# Fitting an antibody to the face of a helical bundle

A helical surface poses a chemical problem for an antibody. Its backbone hydrogen bonds are largely satisfied within the helices, so a binder must work mostly with side chains. Here these mix small nonpolar groups with aromatic rings and charges, and the binder has to cover the nonpolar surface without stranding a charge away from water.

The target is a four helix bundle protein from a Deltaproteobacteria bacterium, and the binder is an antibody Fv made of VH and VL domains. All structures and outcomes below are computational predictions, untested by experiment.

Target: MGLRVMDEIVSLAVDISRVVCETRAHNGELASQLQRAWCQMATNTGEAQLRRGAKGNNRFDDALGEAKETYAALRYAAACQYADIDAELLRRVDGVAAVLYCLARRPQRG

Starting design: VH: QVQLQESGPGLVAPSQSLSITCTVSGFSLSDALINWVRQPPGKGLEWLGMILLLGSTSYNSALKSRLSISKDNSKSQVFLKMNSLHTDDTARYYCARMEWFALSYWGQGTTLTVSS VL: DIVLTQSPASLSASVGETVTITCRASGNIDNYLAWYQQKQGKSPQLLVYYANFLADGVPSRFSGSGSGTQYSLKINSLQPEDFGSYYCQHLSLSSSTFGGGTKLEIK

Here is the predicted structure of the unmutated complex.
Amino acid sequence: MGLRVMDEIVSLAVDISRVVCETRAHNGELASQLQRAWCQMATNTGEAQLRRGAKGNNRFDDALGEAKETYAALRYAAACQYADIDAELLRRVDGVAAVLYCLARRPQRG
Amino acid sequence: QVQLQESGPGLVAPSQSLSITCTVSGFSLSDALINWVRQPPGKGLEWLGMILLLGSTSYNSALKSRLSISKDNSKSQVFLKMNSLHTDDTARYYCARMEWFALSYWGQGTTLTVSS
Amino acid sequence: DIVLTQSPASLSASVGETVTITCRASGNIDNYLAWYQQKQGKSPQLLVYYANFLADGVPSRFSGSGSGTQYSLKINSLQPEDFGSYYCQHLSLSSSTFGGGTKLEIK
């Protein structure tokens, strides 16, 4: 379960890296924001999988916030035509956000 | 307090289109996963589709060509649209909030009758 | 697409009896299975999620079990308020399906 979300994050890394590079040619600040949000999402997810209870859930919530920032930056870059961003990429990032949302609310023994 | 409430036209003719609105309160729609489910009279539950946190959708494969789900976070509303209605689409339509791969909060549903 | 085969379709039992409803998936669903109770004229209510966790407020006489493709809902010591319909569901982020339902009637 947790390994699946990291596998999806890693599989998206090539496309995100390309978009960062293409975006940087037009808007360096947006490119840096996208790169930072994606990296923080991945590291927060990795850390969350190593923790238990509320600390793990808080880290998944942090990762979710970064996934939302990533999505917003991609939408902005797509609207401005800074990079080639298709609906599938956006859908896959939304899917990562949805998994992180669920993991942040993982059931705790009562 | 988490609440979902469906509203729709009640009665429509075959071949027409359906639009049902789910209005939510007690939570931000931008932080929610919403599903649509229907139940024909006297029959079981049928999943129609969902809309994810950031707007992506997925649909029941048998109905995909006729369904569209969208939302307006600022109005706290999720919309279900279905084209080319048949009498078999007569059912109670529910919206529900997903948590941890289950539907934890349900609306009361709204009944659609498709009849000439 | 995952298909859920729920059995039995209907069941009669007396107050105090223990009943088991089963749900079989056409492929491995990794415990992403939920159970719902629906009383006549009401919306479904979540009983069990992730195969064996009870939803808040659900009496402990309900329990879920199973893994892989085979899942069960057990109701110990049936009460009059337990009659109604029961559904299993597999829900992922891309698709979902319900079982056909089990109508539980109290004798």

Numbering runs sequentially along each chain. Binder residues carry the label VH or VL, and unlabelled residues belong to the target. Each mutant makes one change to the best design so far and is compared with it.

## The VL framework, CDR-H1 and CDR-H2

VL Y49L alters a framework tyrosine that rests against Pro107, in the target's C-terminal tail. The mutant scores above the starting design and becomes the best design so far. Leucine touches the same proline, so the contacts do not explain the gain. Shedding the bulky ring or its hydroxyl may help.

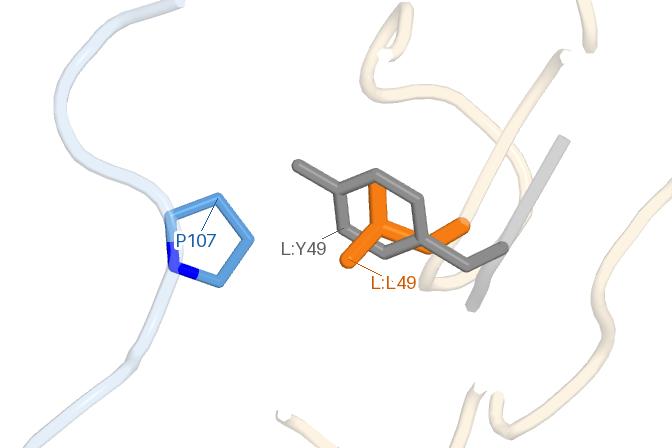
VL Y49L beside target Pro107, with the old side chain gray, the new one orange and target residues blue. The close-ups each come from a single predicted structure, whose polar contacts are dashed; the text follows the consensus of the predictions, so the two can differ.

VH L53F enlarges a CDR-H2 leucine that lies against Ala97 and Tyr101. The calculation disfavors it, and leucine stays. The ring keeps those neighbors and adds Ala98, along with a backbone hydrogen bond to Asp94, while VH Leu54 loses its backbone bond to Tyr71. A rigid ring may fit this spot less comfortably, despite touching more.

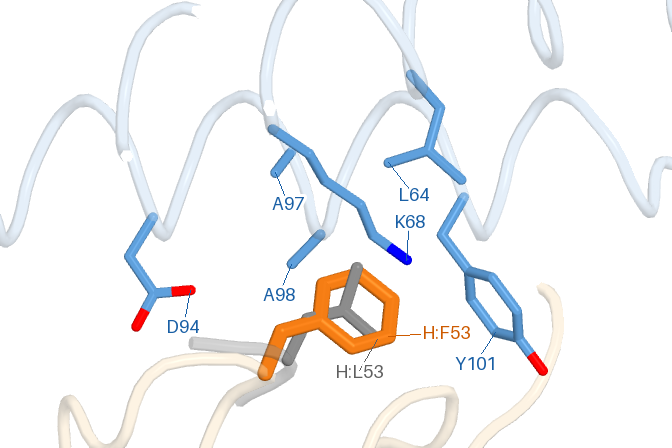
VH L53F among target Asp94, Ala97, Ala98 and Tyr101.

In CDR-H1, VH D31W replaces an aspartate that forms a salt bridge with Lys68 and a backbone hydrogen bond to Tyr101. This is predicted to destabilize the complex greatly and is dropped. Tryptophan retains the backbone bond and leans on Leu64 and Lys68, but that packing apparently cannot replace the charge pair.

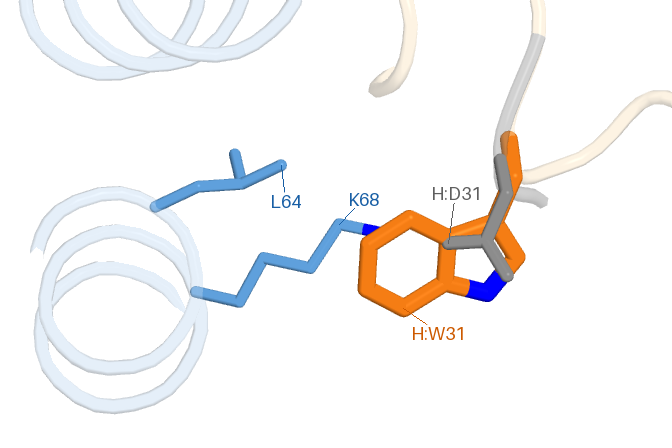
VH D31W with target Leu64 and Lys68.

VH L52I swaps a CDR-H2 leucine, in contact with Asp94 and Ala98, for its isomer. The score is essentially unchanged, so leucine remains. Isoleucine meets the same residues, while VH Leu53 picks up a contact with Ala98 and VH Leu33 loses one. Either branching pattern seems to serve.

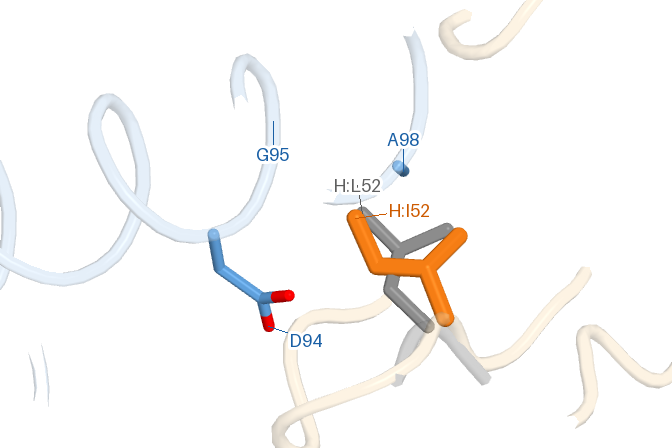
VH L52I next to target Asp94, Gly95 and Ala98.

VH L53K puts a positive charge in place of the leucine on Ala97 and Tyr101. It scores far below the best design so far and is discarded. The calculation finds no reliable binding arrangement, so new contacts cannot be assigned. A plausible cause is the cost of bringing a charge onto a nonpolar patch, perhaps worsened by repulsion from Lys68.

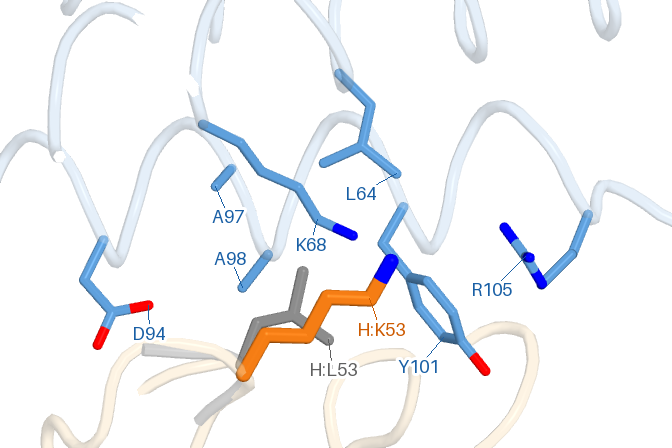
VH L53K, laid onto the earlier design's pose, near target Lys68, Ala97 and Tyr101.

VH G55D adds a side chain to a CDR-H2 glycine whose backbone hydrogen-bonds to Asp94. The calculation shows no real preference, and glycine is kept. The bond survives, which suggests that the backbone does the work here and the new carboxylate can avoid the target's.

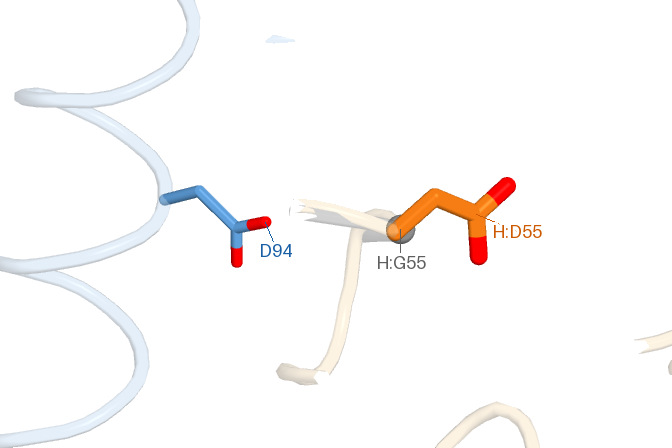
VH G55D beside target Asp94.

## The CDR3 loops and their VH neighbors on the helical face

VL L93I reshapes the CDR-L3 leucine that covers Ala98 and Val99. It is predicted to stabilize the complex and is carried forward alongside VL Y49L. Isoleucine covers the same pair, and VH Trp100 loses touch with Cys102. The contacts give no clear reason for the gain, though branching nearer the backbone may fit this surface more snugly.

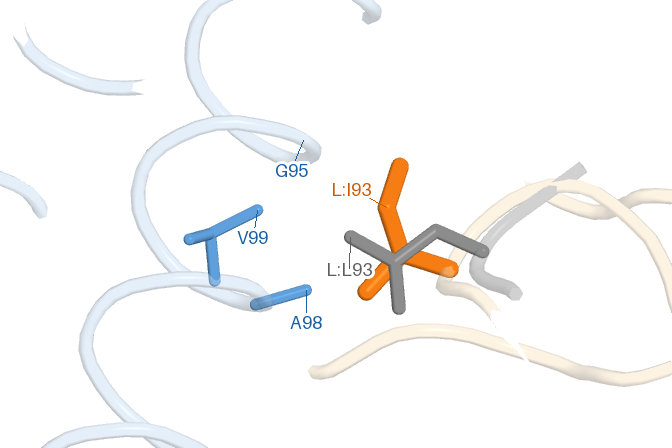
VL L93I over target Gly95, Ala98 and Val99.

VH W100G removes the CDR-H3 indole that sits against Arg106 and Pro107. The mutant scores about level with the best design so far, which keeps its tryptophan. Glycine only grazes Cys102 and Arg105, but VH Phe101 now reaches Leu103, and VL Tyr50 both contacts and hydrogen-bonds to Arg106. These neighbors probably make up for the missing ring.

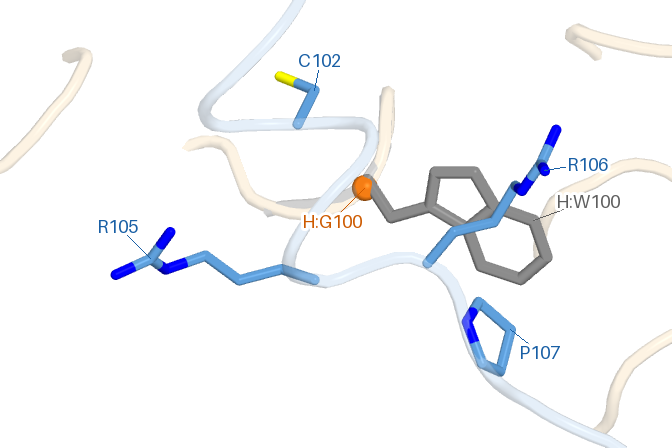
VH W100G with target Cys102, Arg105, Arg106 and Pro107.

VH L53E introduces a negative charge at the leucine facing Ala97 and Tyr101. It is disfavored by the calculation and not retained. Glutamate keeps Tyr101 and gains packing and a salt bridge with Lys68, but leaves Ala97. Since phenylalanine and lysine also fall short, the position seems to prefer a nonpolar side chain of moderate size, even when a charge can find a partner.

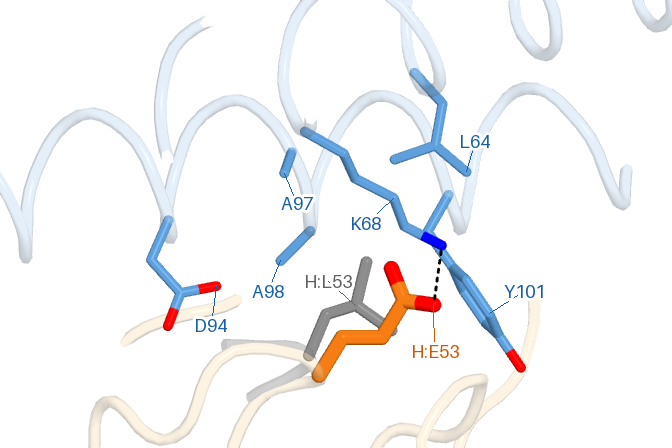
VH L53E among target Lys68, Ala97 and Tyr101.

VH D31Y puts a phenol ring in place of the aspartate paired with Lys68. The score falls far below that of the best design so far, so aspartate stays. Tyrosine rests on Lys68 and preserves the backbone bond to Tyr101, while VH Phe101 loses a contact with Met1. As with tryptophan, the missing salt bridge is the likely cost.

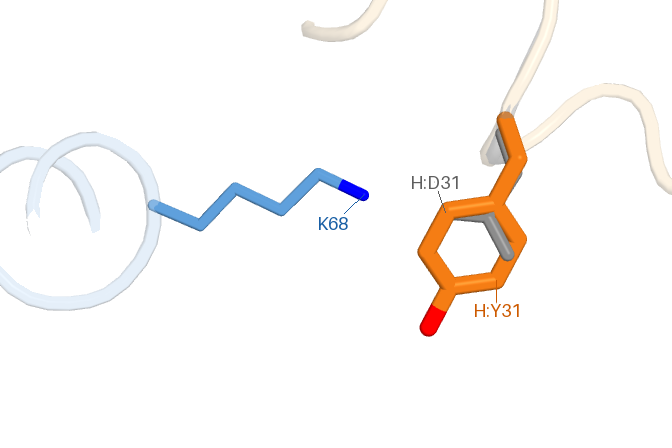
VH D31Y beside target Lys68.

VH F101Y adds a hydroxyl to the CDR-H3 ring that touches Met1 and Cys102. Predicted stability hardly moves, and the change is not adopted. The ring stays on Cys102 and trades Met1 for Gly2, while VH Trp100 regains Cys102. The hydroxyl finds no hydrogen-bond partner on the target, which may be why it adds nothing.

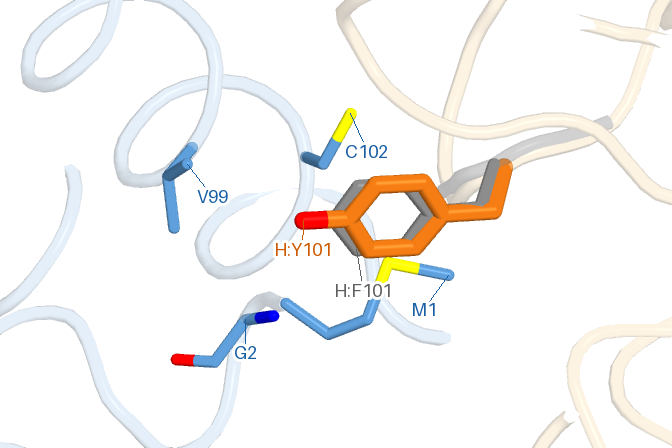
VH F101Y with target Met1, Gly2, Val99 and Cys102.

VH D31I tests an aliphatic side chain where aspartate pairs with Lys68. The calculation strongly disfavors it, and it is set aside. Only the backbone bond to Tyr101 remains. Tryptophan, tyrosine and isoleucine differ in size and shape, yet all keep that bond and lose the salt bridge, which points to the charge as the important feature.

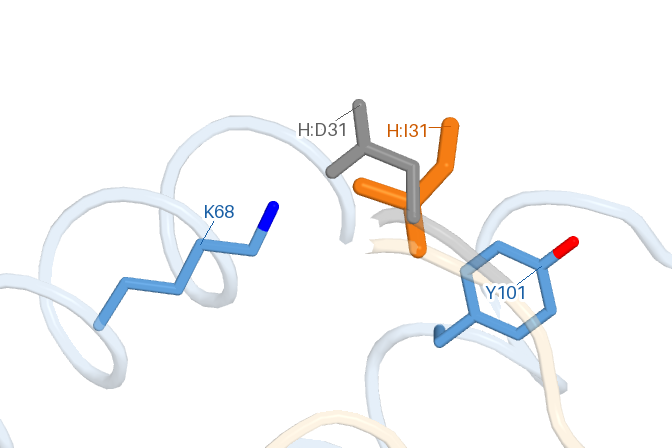
VH D31I near target Lys68 and Tyr101.

VH L54F enlarges the CDR-H2 leucine that lies against Tyr71 and Asp94 and bonds to both through its backbone. The mutant scores above the best design so far and takes its place. Phenylalanine still touches both residues and extends to Lys68 and Ala97, keeping the backbone bond to Asp94 but not the one to Tyr71. VH Leu53 gains a backbone bond to Asp94, and VH Phe101 leaves Met1. The ring probably fills the space between the helices more completely, a benefit that phenylalanine does not bring one position earlier.

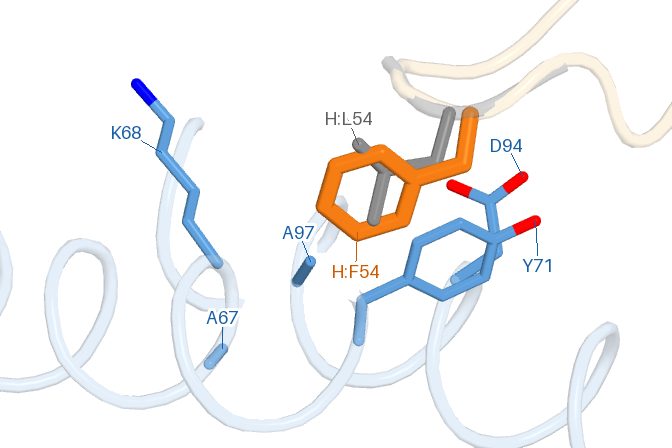
VH L54F among target Ala67, Lys68, Tyr71, Asp94 and Ala97.

## VL and the ends of the target chain

VL N52D places a charge on a CDR-L2 asparagine that hydrogen-bonds to Arg109. The calculation rates the two about equally, and asparagine is kept. The bond becomes a salt bridge, while VH Trp100 regains Cys102 and VH Phe101 regains Met1. A charge pair on a terminal tail may be too mobile or too exposed to water to add much.

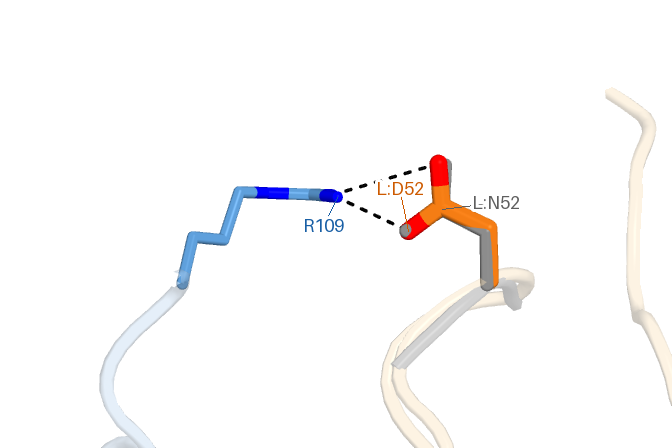
VL N52D beside target Arg109.

VL F53Y gives a hydroxyl to the CDR-L2 ring lying on Pro107 and Arg109. The score is much the same, leaving phenylalanine in place. Tyrosine makes the same contacts, so the shared ring is presumably what the tail uses.

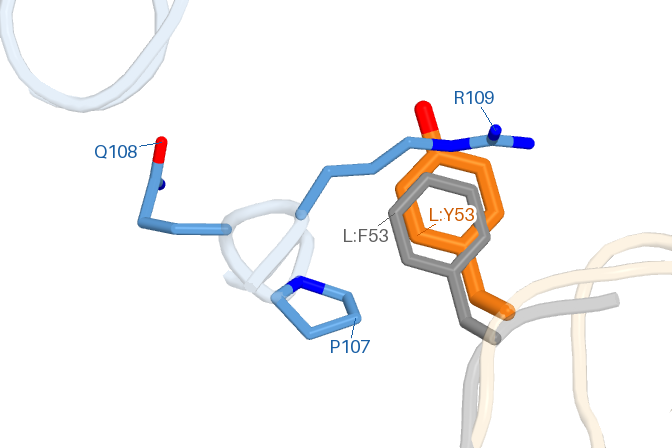
VL F53Y with target Pro107, Gln108 and Arg109.

VL Y32L alters a CDR-L1 tyrosine that has no persistent contact with the target. It is predicted to leave stability about the same and is not kept. Leucine makes no lasting contact either, consistent with a position outside the working interface.

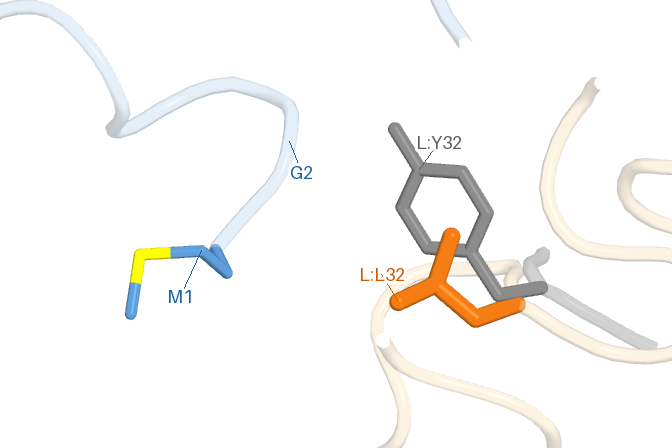
VL Y32L shown with target Met1 and Gly2.

VL L49I shifts the branch of the framework leucine that touches Pro107. The mutant is neither favored nor disfavored, so leucine remains. Isoleucine no longer holds the proline steadily. The earlier gain at this position may therefore owe more to removing tyrosine than to touching Pro107.

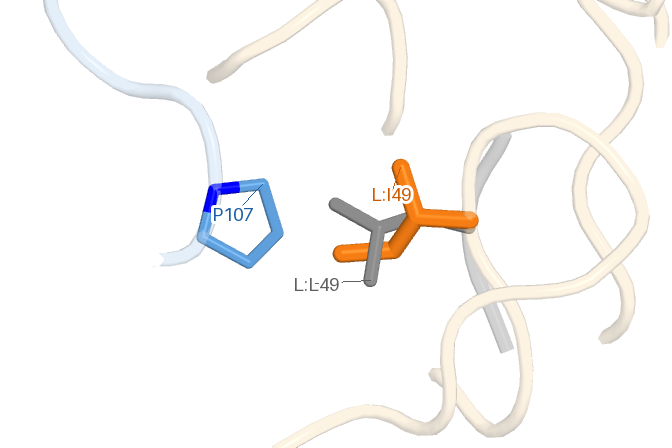
VL L49I near target Pro107.

## The interface as a whole

The best design overall combines VL Y49L, VL L93I and VH L54F. It scores far above the starting design, and its interface is predicted with confidence.

Final design: VH: QVQLQESGPGLVAPSQSLSITCTVSGFSLSDALINWVRQPPGKGLEWLGMILLFGSTSYNSALKSRLSISKDNSKSQVFLKMNSLHTDDTARYYCARMEWFALSYWGQGTTLTVSS VL: DIVLTQSPASLSASVGETVTITCRASGNIDNYLAWYQQKQGKSPQLLVLYANFLADGVPSRFSGSGSGTQYSLKINSLQPEDFGSYYCQHLSISSSTFGGGTKLEIK

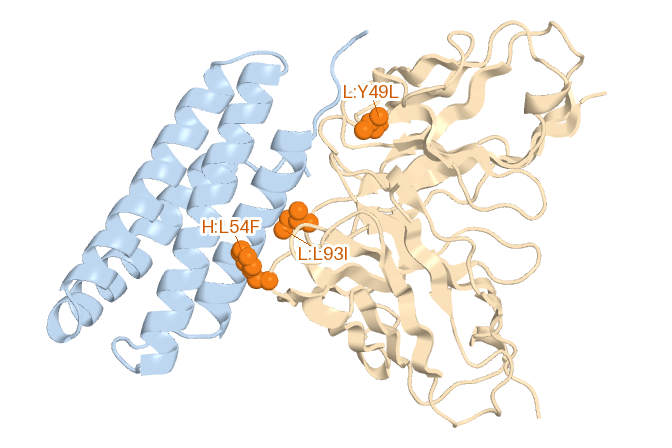
The final complex, with the target pale blue, the binder pale orange and side chains that differ from the start as orange spheres.

The predictions favor a nonpolar cover for the helical face, matched in shape at each position: leucine at VH 53 on Ala97 and Tyr101, phenylalanine at VH 54 between Lys68, Tyr71 and Ala97, and isoleucine at VL 93 on Ala98 and Val99. They also favor aspartate at VH 31, paired with Lys68. Asp94 is held throughout the modelled complexes with a reliable pose by hydrogen bonds from CDR-H2, mainly from its backbone.

Near the target's tail, the calculation prefers an aliphatic side chain to tyrosine at VL 49, while added polarity at VL 52 or VL 53 and the large ring at VH 100 make little difference. The changes to avoid, on these predictions, are trading the VH 31 charge for nonpolar bulk and placing a ring or a charge, especially lysine, at VH 53.